# Fitting a nanobody to an ASCH domain

The site on this ASCH domain-containing protein from Pseudomonadota poses a mixed chemical problem. Its strands present nonpolar side chains and polar backbone groups, while nearby loops carry charges of both signs. A binder has to cover the greasy surface while compensating any polar group it shields from water.

Target sequence: MADELGQLVLAGIKCATAGSVWSYESSGKGVPKPGDLSVVTDANDIPLCIIETVQVDVMPFSAVSEEFAATEGEGDGSLDYWRKVHVDFFTRECESSGRRFSQDMLLACERFRVVYPREAGTRTA

Starting nanobody: EVQLVESGGGLVQPGGSLRLSCAASGFTFGKYLMSWVRQAPGKGLEWVSYIGSDGSIINYADSVKGRFTISRDNSKNTLYLQMNSLRAEDTASYYCARFFDKFKGDDVWGQGTLVTVSS

Here is the predicted structure of the unmutated complex.
């Protein structure tokens, strides 16, 4: 999972991610903000790249668009795939904290770009 | 309580040197990738350097390559940044950071130490 996501980011296929607002706020950090820097690592915690957050939109799970799902770039890039995977993910996350998944739960839909190394994050085709 | 405390900042002339330190506590320092990030007055964050948990993987931003050296001493839970040939554009608050992977967990940041390069 983590290794696959990092490789998608390096290839320029994955340029977005989504997390629950309550999870970000319960961690004490708050939702990501434009300008934030993050590290992406492989499964062995070896650094692959540095990313910069460029845009964050807060919206209900049900409002996530086909375009955002394609930008997130997981699986076949479709909204149907995105919804299936993220229903499973957010259901488990909610259950571990005593909450229940809802189509109305707020997500921080984050877009990012690779800023180091310079050639990473560029699509080859 | 996880804490990162930077020190060693100050006023230095162009061409001078400074060594920054970051004291870590509240976690197993030797298991984590550590990083330096800086923010010039009125500007955004700029990643400077990172070093792998055992010191074997080191990278630098192009703007500092050849002038700055990151190192760590896991026995002292301390991260270092040796800054040589300092320039006016190196003026910034310098932050020590323990990065987790974006998709796995939370980053931890220090409070920063100010470096001013000015005659």
């Amino acid at each position: 999972m983590a290794d696959e996501l990092g490789q998608l980011v390096l290839a320029g296929i994955k340029c977005a991610t989504a997390g629950s607002v309550w999870s970000y706020e319960s961690s004490g950090k708050g939702v990501p903000k434009p300008g934030d820097l993050s590290v992406v690592t492989d499964a062995n915690d070896i650094p692959l790249c540095i990313i910069e957050t460029v845009q964050v939109d807060v919206m209900p799970f049900s409002a996530v668009s086909e375009e955002f799902a394609a930008t997130e770039g997981e699986g076949d890039g479709s909204l149907d795939y995105w919804r299936k995977v993220h229903v499973d993910f957010f259901t488990r996350e909610c259950e571990s904290s005593g909450r229940r998944f809802s189509q109305d739960m707020l997500l921080a839909c984050e877009r990012f770009r690779v800023v180091y190394p310079r050639e990473a994050g560029t699509r080859t085709a | 309580e996880v804490q990162l405390v930077e020190s060693g900042g100050g006023l230095v002339q162009p061409g001078g040197s400074l060594r920054l330190s970051c004291a870590a506590s509240g976690f197993t320092f030797g298991k984590y990738l550590m990083s330096w990030v800086r923010q010039a007055p009125g500007k955004g964050l700029e990643w400077v350097s990172y070093i792998g948990s055992d010191g074997s993987i080191i990278n630098y931003a192009d703007s500092v390559k050849g002038r700055f050296t990151i190192s760590r001493d896991n026995s002292k839970n301390t991260l270092y940044l040796q800054m040589n040939s300092l320039r006016a554009e190196d003026t910034a608050s310098y932050y020590c950071a323990r990065f987790f992977d974006k998709f796995k967990g939370d980053d931890v940041w220090g409070q920063g130490t100010l470096v001013t390069v000015s005659s």

All structures and binding outcomes here come from computational prediction rather than measurement. Numbering runs sequentially along each chain, without an antibody scheme. Each step makes replacements in the working design, the best nanobody so far, and the contact partners named belong to the target.

## 1. Tyr50Met

Tyr50, in the binder's CDR2 loop, rests against target Pro47 and Ile50. With methionine, the modelled interaction gets weaker. No reliable binding arrangement emerges, perhaps because a flexible chain covers this patch less well than a broad ring.

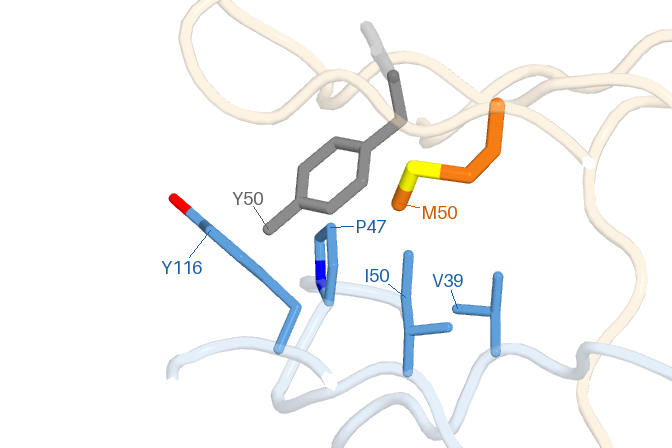
Tyr50Met near target Pro47 and Ile50, with the old side chain gray, the new one orange and target residues blue. In every panel, a dashed line is a polar contact in that particular model; only those that persist from model to model count as bonds in the text.

## 2. Lys102Arg

In CDR3, Lys102 lies against target Ser38 and Ile51, forms a salt bridge with Glu110 and shares a backbone hydrogen bond with Val39. Arginine is predicted to be deleterious, and the nanobody's placement becomes uncertain. Charge is conserved, so the larger guanidinium group may simply fit poorly.

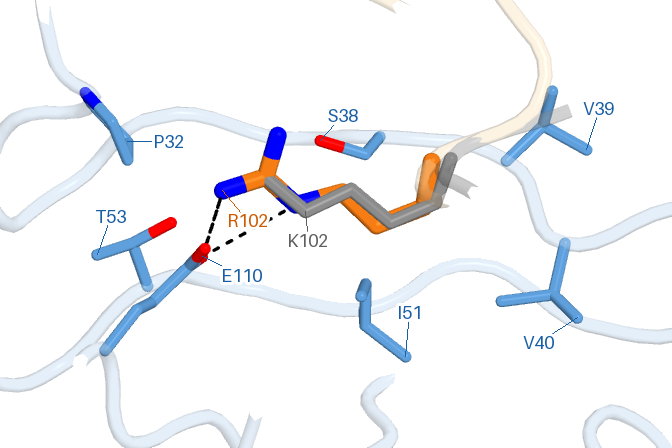
Lys102Arg with target Ser38, Val39, Ile51 and Glu110.

## 3. Asp106Ser

This replacement removes the CDR3 carboxylate that pairs with target Lys29. The modelled interaction weakens and has no dependable geometry. A likely cause is that neutral serine cannot maintain the salt bridge.

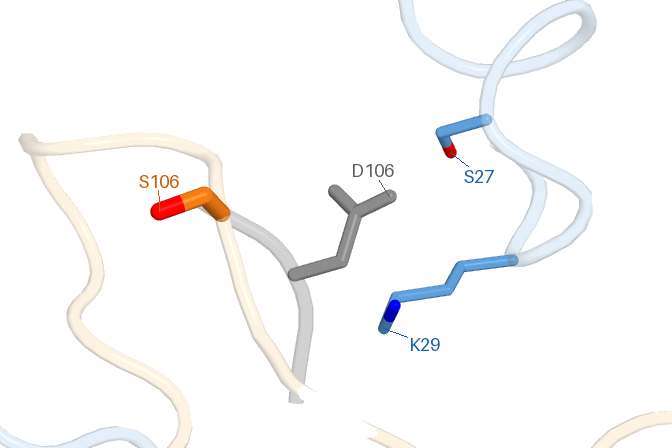
Asp106Ser beside target Ser27 and Lys29.

## 4. Tyr50Val + Lys102Arg

The ring on target Pro47 and Ile50 changes together with the lysine that reaches Glu110. The pair is predicted to be deleterious, giving no convincing complex. Arginine is already unfavorable alone, so valine's own effect cannot be separated.

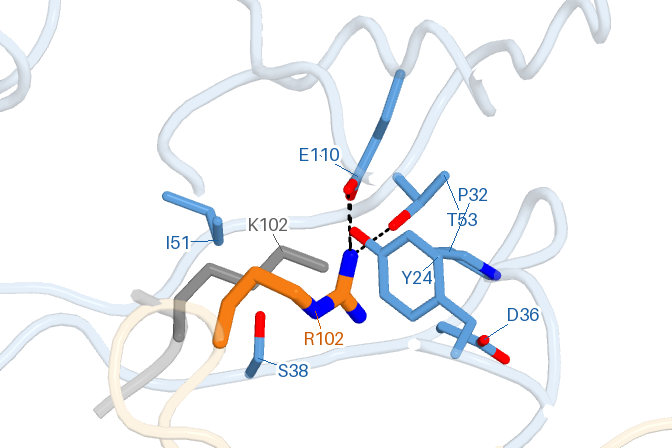
Lys102Arg amid target Ser38, Ile51 and Glu110.

## 5. Phe103Trp

Phe103 of CDR3 nestles among target Leu5, Val9, Lys14, Thr17 and Val40. Tryptophan weakens the modelled interaction. Its contacts cannot be assigned reliably, but the double ring may be too large for this mostly nonpolar pocket.

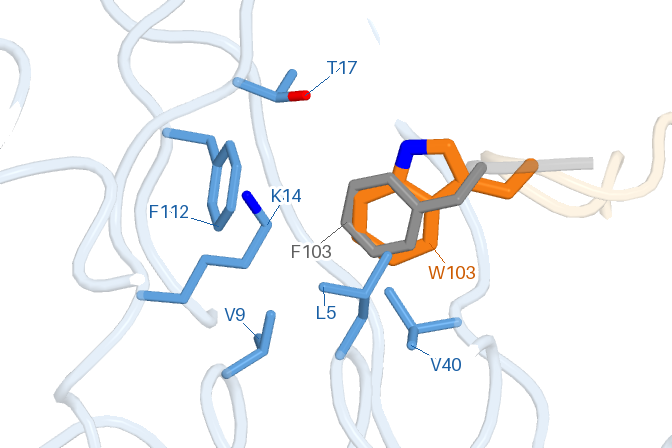
Phe103Trp among target Leu5, Val9, Lys14, Thr17 and Val40.

## 6. Phe100Trp + Lys102Leu

In CDR3, Phe100 only grazes target Val39, whereas Lys102 engages Ser38, Val39, Ile51 and Glu110. The combination is predicted to be deleterious and leaves the docking unresolved. Leucine cannot form the salt bridge, though added bulk at position 100 could also contribute.

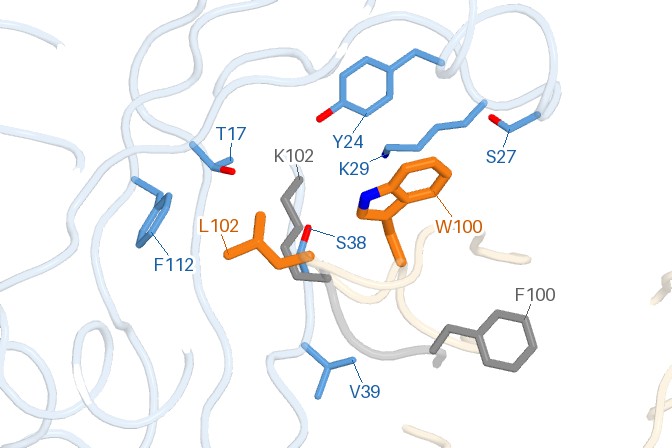
Phe100Trp + Lys102Leu near target Tyr24, Ser38 and Val39.

## 7. Tyr50Arg + Phe103His

Two aromatic contacts change, one on target Pro47 and Ile50, the other in the pocket around Leu5 and Val40. The modelled interaction gets weaker, with no trustworthy placement. Both new side chains are more polar and may suit these surfaces poorly, but neither is tested alone.

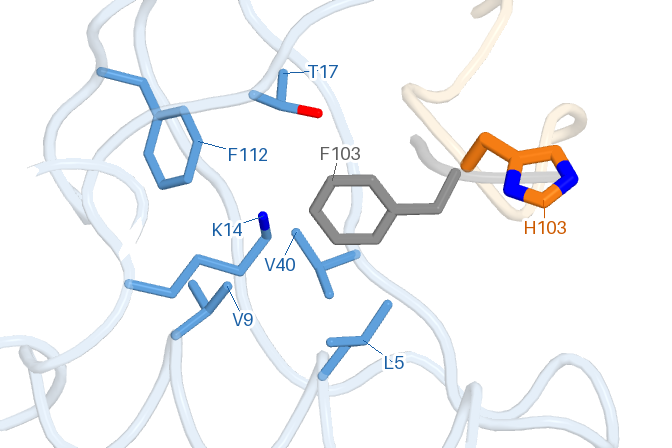
Phe103His with target Leu5, Val9, Val40 and Phe112.

## 8. Asp101Met

Asp101 in CDR3 hydrogen-bonds to both the backbone and the side chain of target Thr41. Methionine is predicted to be deleterious. The complex is poorly defined, plausibly because a thioether is a poor substitute for a carboxylate as a hydrogen-bond acceptor.

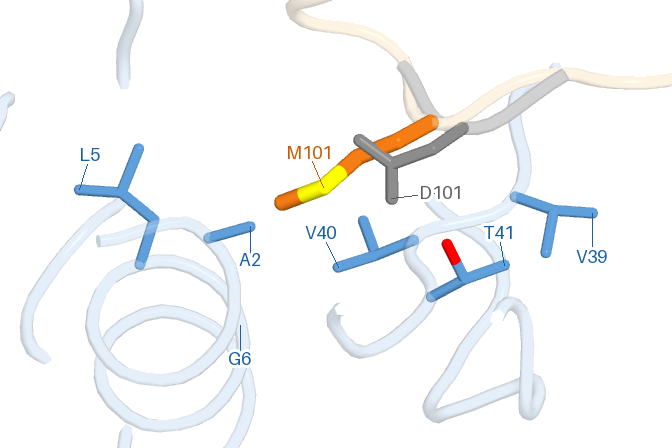
Asp101Met beside target Val39, Val40 and Thr41.

## 9. Leu33Phe + Phe103Tyr

Leu33 of CDR1 touches target Pro47, and Phe103 occupies the pocket lined by Leu5, Val9, Lys14, Thr17 and Val40. Together the replacements are predicted to be roughly neutral, so the starting nanobody remains the working design.

The binder shifts: Phe33 meets target Ile50 and Tyr116, while Tyr103 retains only Lys14 and Val40. Binder Tyr50 and Phe99 gain target Leu37, and binder Ile57 gains Tyr116. In the framework, Leu45 leaves target Leu37, and Trp47 leaves Ile50 and Tyr116. These gains and losses may cancel.

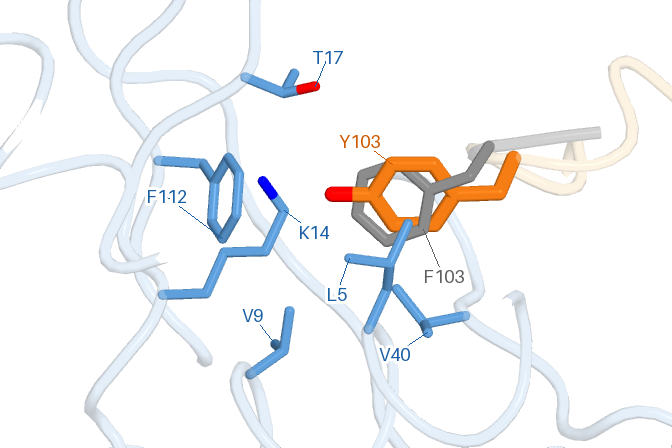
Phe103Tyr among target Leu5, Val9, Lys14 and Val40.

## 10. Asp101Glu + Gly105Tyr

Asp101 bonds to target Thr41, while Gly105, also in CDR3, has no lasting partner. The modelled interaction becomes weaker, without a clear binding mode. A longer acid could misalign the hydrogen bonds, or the loop may need glycine's flexibility.

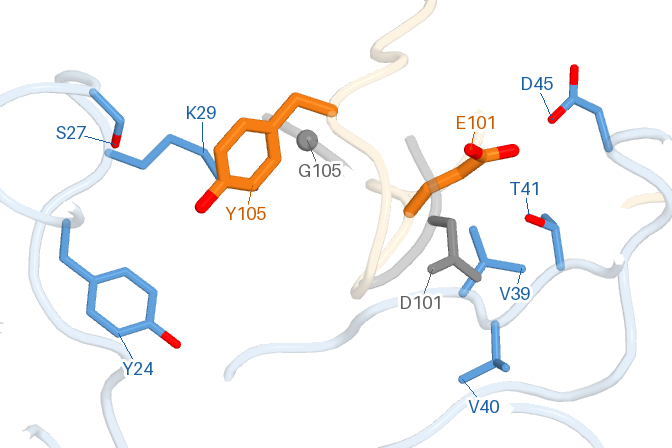
Asp101Glu + Gly105Tyr near target Lys29, Val39 and Thr41.

## 11. Asp106Gln

The aspartate paired with target Lys29 becomes a longer, neutral amide. This is predicted to be deleterious, and no contacts can be read with confidence. Serine and glutamine differ in reach yet both fall short, which suggests that the negative charge matters.

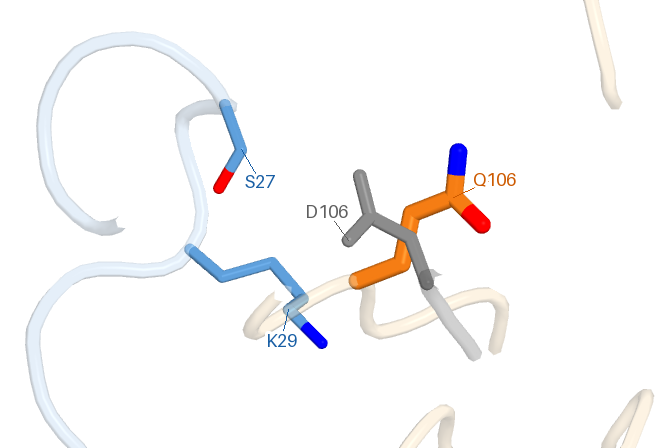
Asp106Gln, overlaid on the earlier design's pose, with target Ser27 and Lys29.

## 12. Asp107Asn

Asp107 in CDR3 makes only glancing contact with target Lys29 and Leu37. With asparagine the modelled interaction gets stronger, and the replacement enters the working design. Asn107 hydrogen-bonds to the backbone of target Leu37, and binder Phe99 gains contact with Ile50. Unlike a carboxylate, the amide can donate a hydrogen bond, and it is probably easier to bury.

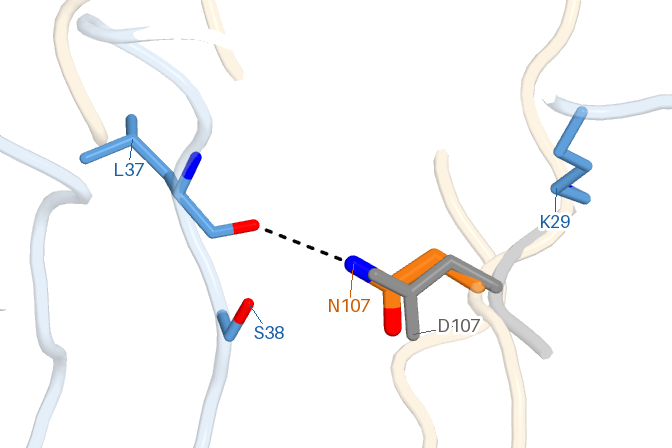
Asp107Asn with target Lys29, Leu37 and Ser38.

## 13. Asn107Val

Valine replaces the amide bonded to the backbone of target Leu37. The modelled interaction gets much weaker, so Asn107 stays. No dependable arrangement is found; valine's side chain cannot hydrogen-bond, and its branching may also crowd the site.

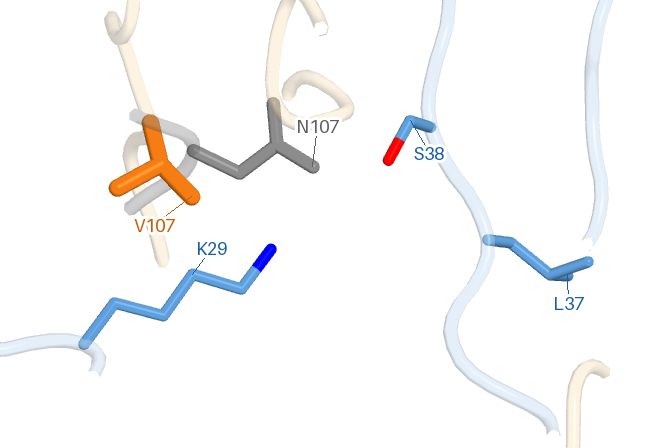
Asn107Val beside target Lys29, Leu37 and Ser38.

## 14. Phe103Ser

The ring surrounded by target Leu5, Val9, Lys14, Thr17 and Val40 gives way to a small polar group. The change is predicted to be strongly deleterious, with the binder's position left uncertain. Serine presumably leaves the pocket unfilled. Taken with tryptophan, this points to a narrow size preference.

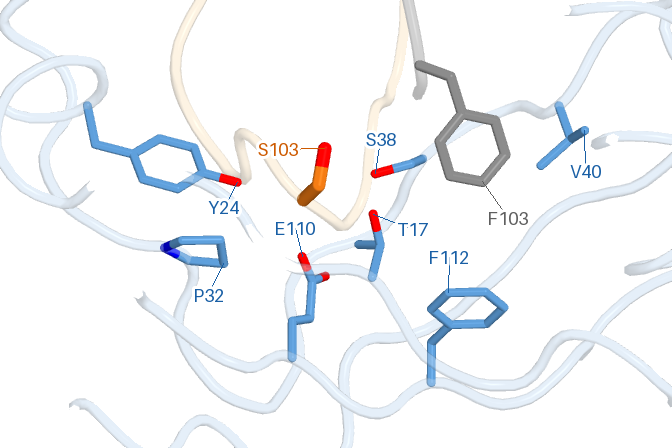
Phe103Ser, overlaid on the earlier design's pose, with target Thr17, Val40 and Phe112.

## 15. Lys102Arg + Lys104Tyr

Lys102 pairs with target Glu110, while Lys104 of the same loop pairs with Asp45 and bonds to the Asp42 backbone. Replacing both greatly weakens the modelled interaction, and no credible complex results. Losing the charge at position 104 may compound arginine's poor showing at 102, although tyrosine is not tested separately.

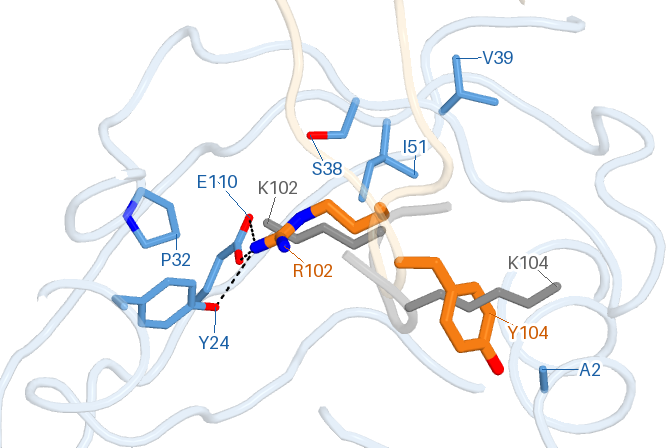
Lys102Arg + Lys104Tyr with target Ser38, Val39, Ile51 and Glu110.

## 16. Phe100Ser

Despite its size, Phe100 merely brushes target Val39. Serine is predicted to be strongly beneficial and joins Asn107 in the working design. It too scarcely reaches Val39, so the contacts do not explain the gain. One possibility is that removing the ring helps CDR3 adopt its bound shape.

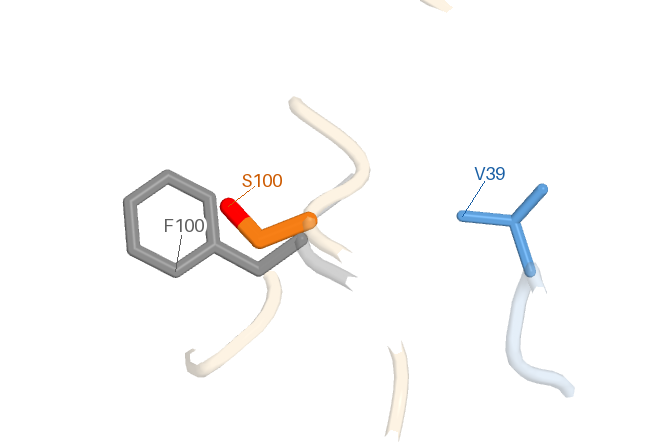
Phe100Ser next to target Val39.

## 17. Ser100Thr + Lys104Arg

In the working design, Ser100 skims target Val39 and Lys104 holds just its salt bridge to Asp45. The modelled interaction gets stronger, and both replacements are carried forward.

Thr100 remains peripheral. Arg104 keeps the salt bridge and hydrogen-bonds to target Thr41 and the Asp42 backbone. Binder Phe103 gains target Phe112, while binder Asp101 loses its bond to the Thr41 side chain. Arginine's ability to donate hydrogen bonds in several directions is a plausible explanation, but threonine may share the credit.

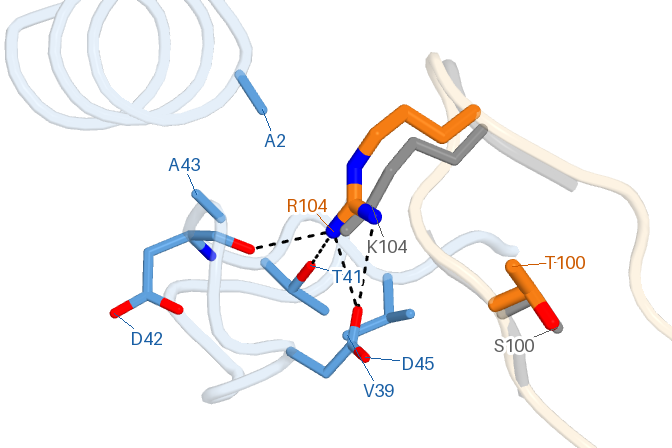
Ser100Thr + Lys104Arg with target Val39, Thr41, Asp42 and Asp45.

## 18. Tyr50Leu + Phe99Tyr

Tyr50 covers target Pro47 and Ile50, and Phe99 of CDR3 covers Val39 and Ile50. The pair is predicted to be strongly deleterious and is not kept.

Leu50 retains only Pro47 and Tyr99 only Val39, so both let go of target Ile50. Binder Val37 also loses target Leu37, and binder Ile57 loses Ile46 and Pro47. Looser nonpolar packing probably accounts for the decline, though either replacement could drive it.

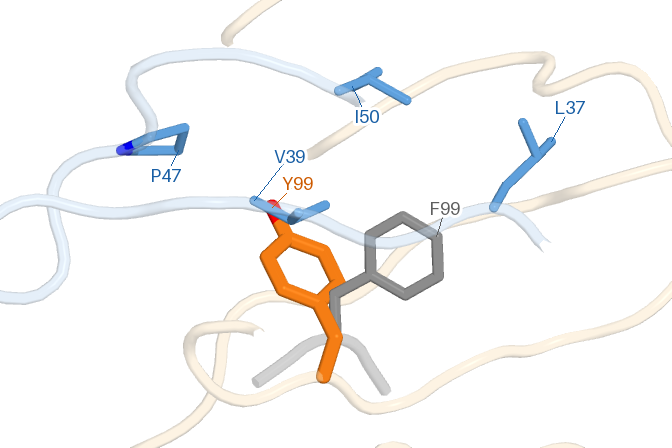
Phe99Tyr among target Leu37, Val39, Pro47 and Ile50.

## What the target asks of a binder

The best design carries Phe100Thr + Lys104Arg + Asp107Asn. Its interface is confidently predicted, and its modelled interaction is much stronger than that of the starting nanobody.

Final sequence: EVQLVESGGGLVQPGGSLRLSCAASGFTFGKYLMSWVRQAPGKGLEWVSYIGSDGSIINYADSVKGRFTISRDNSKNTLYLQMNSLRAEDTASYYCARFTDKFRGDNVWGQGTLVTVSS

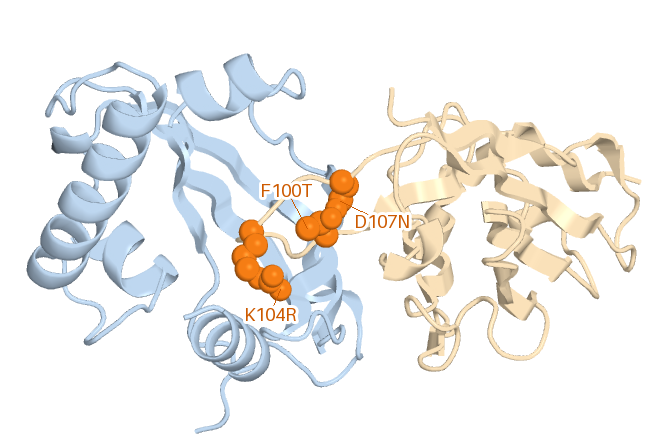
The final complex, with the target pale blue, the binder pale orange and the side chains of Phe100Thr + Lys104Arg + Asp107Asn as orange spheres.

The predictions favor a CDR3 that hydrogen-bonds along the target backbone, with Asn107 at Leu37, the main chain of Lys102 at Val39, Asp101 at Thr41 and Arg104 at Asp42. They also favor matched charges: lysine at 102 for target Glu110, aspartate at 106 for Lys29 and a positive residue at 104 for Asp45. Position 100 does best with a small polar side chain, although it hardly meets the target.

For nonpolar packing, the preferred design has Phe103 in the pocket around target Leu5 and Val40, and Tyr50 and Phe99 over target Ile50. Binder Val37, Leu45, Trp47, Ile57, Asn59 and Asp62 add contacts whose importance is untested.

The predictions argue against enlarging Phe103 to tryptophan or shrinking it to serine, removing the ring at 50, neutralizing Asp106, or placing nonpolar side chains at 101 and 107. Even a conservative exchange depends on its surroundings: arginine is part of the favored design at 104 but is disfavored at 102.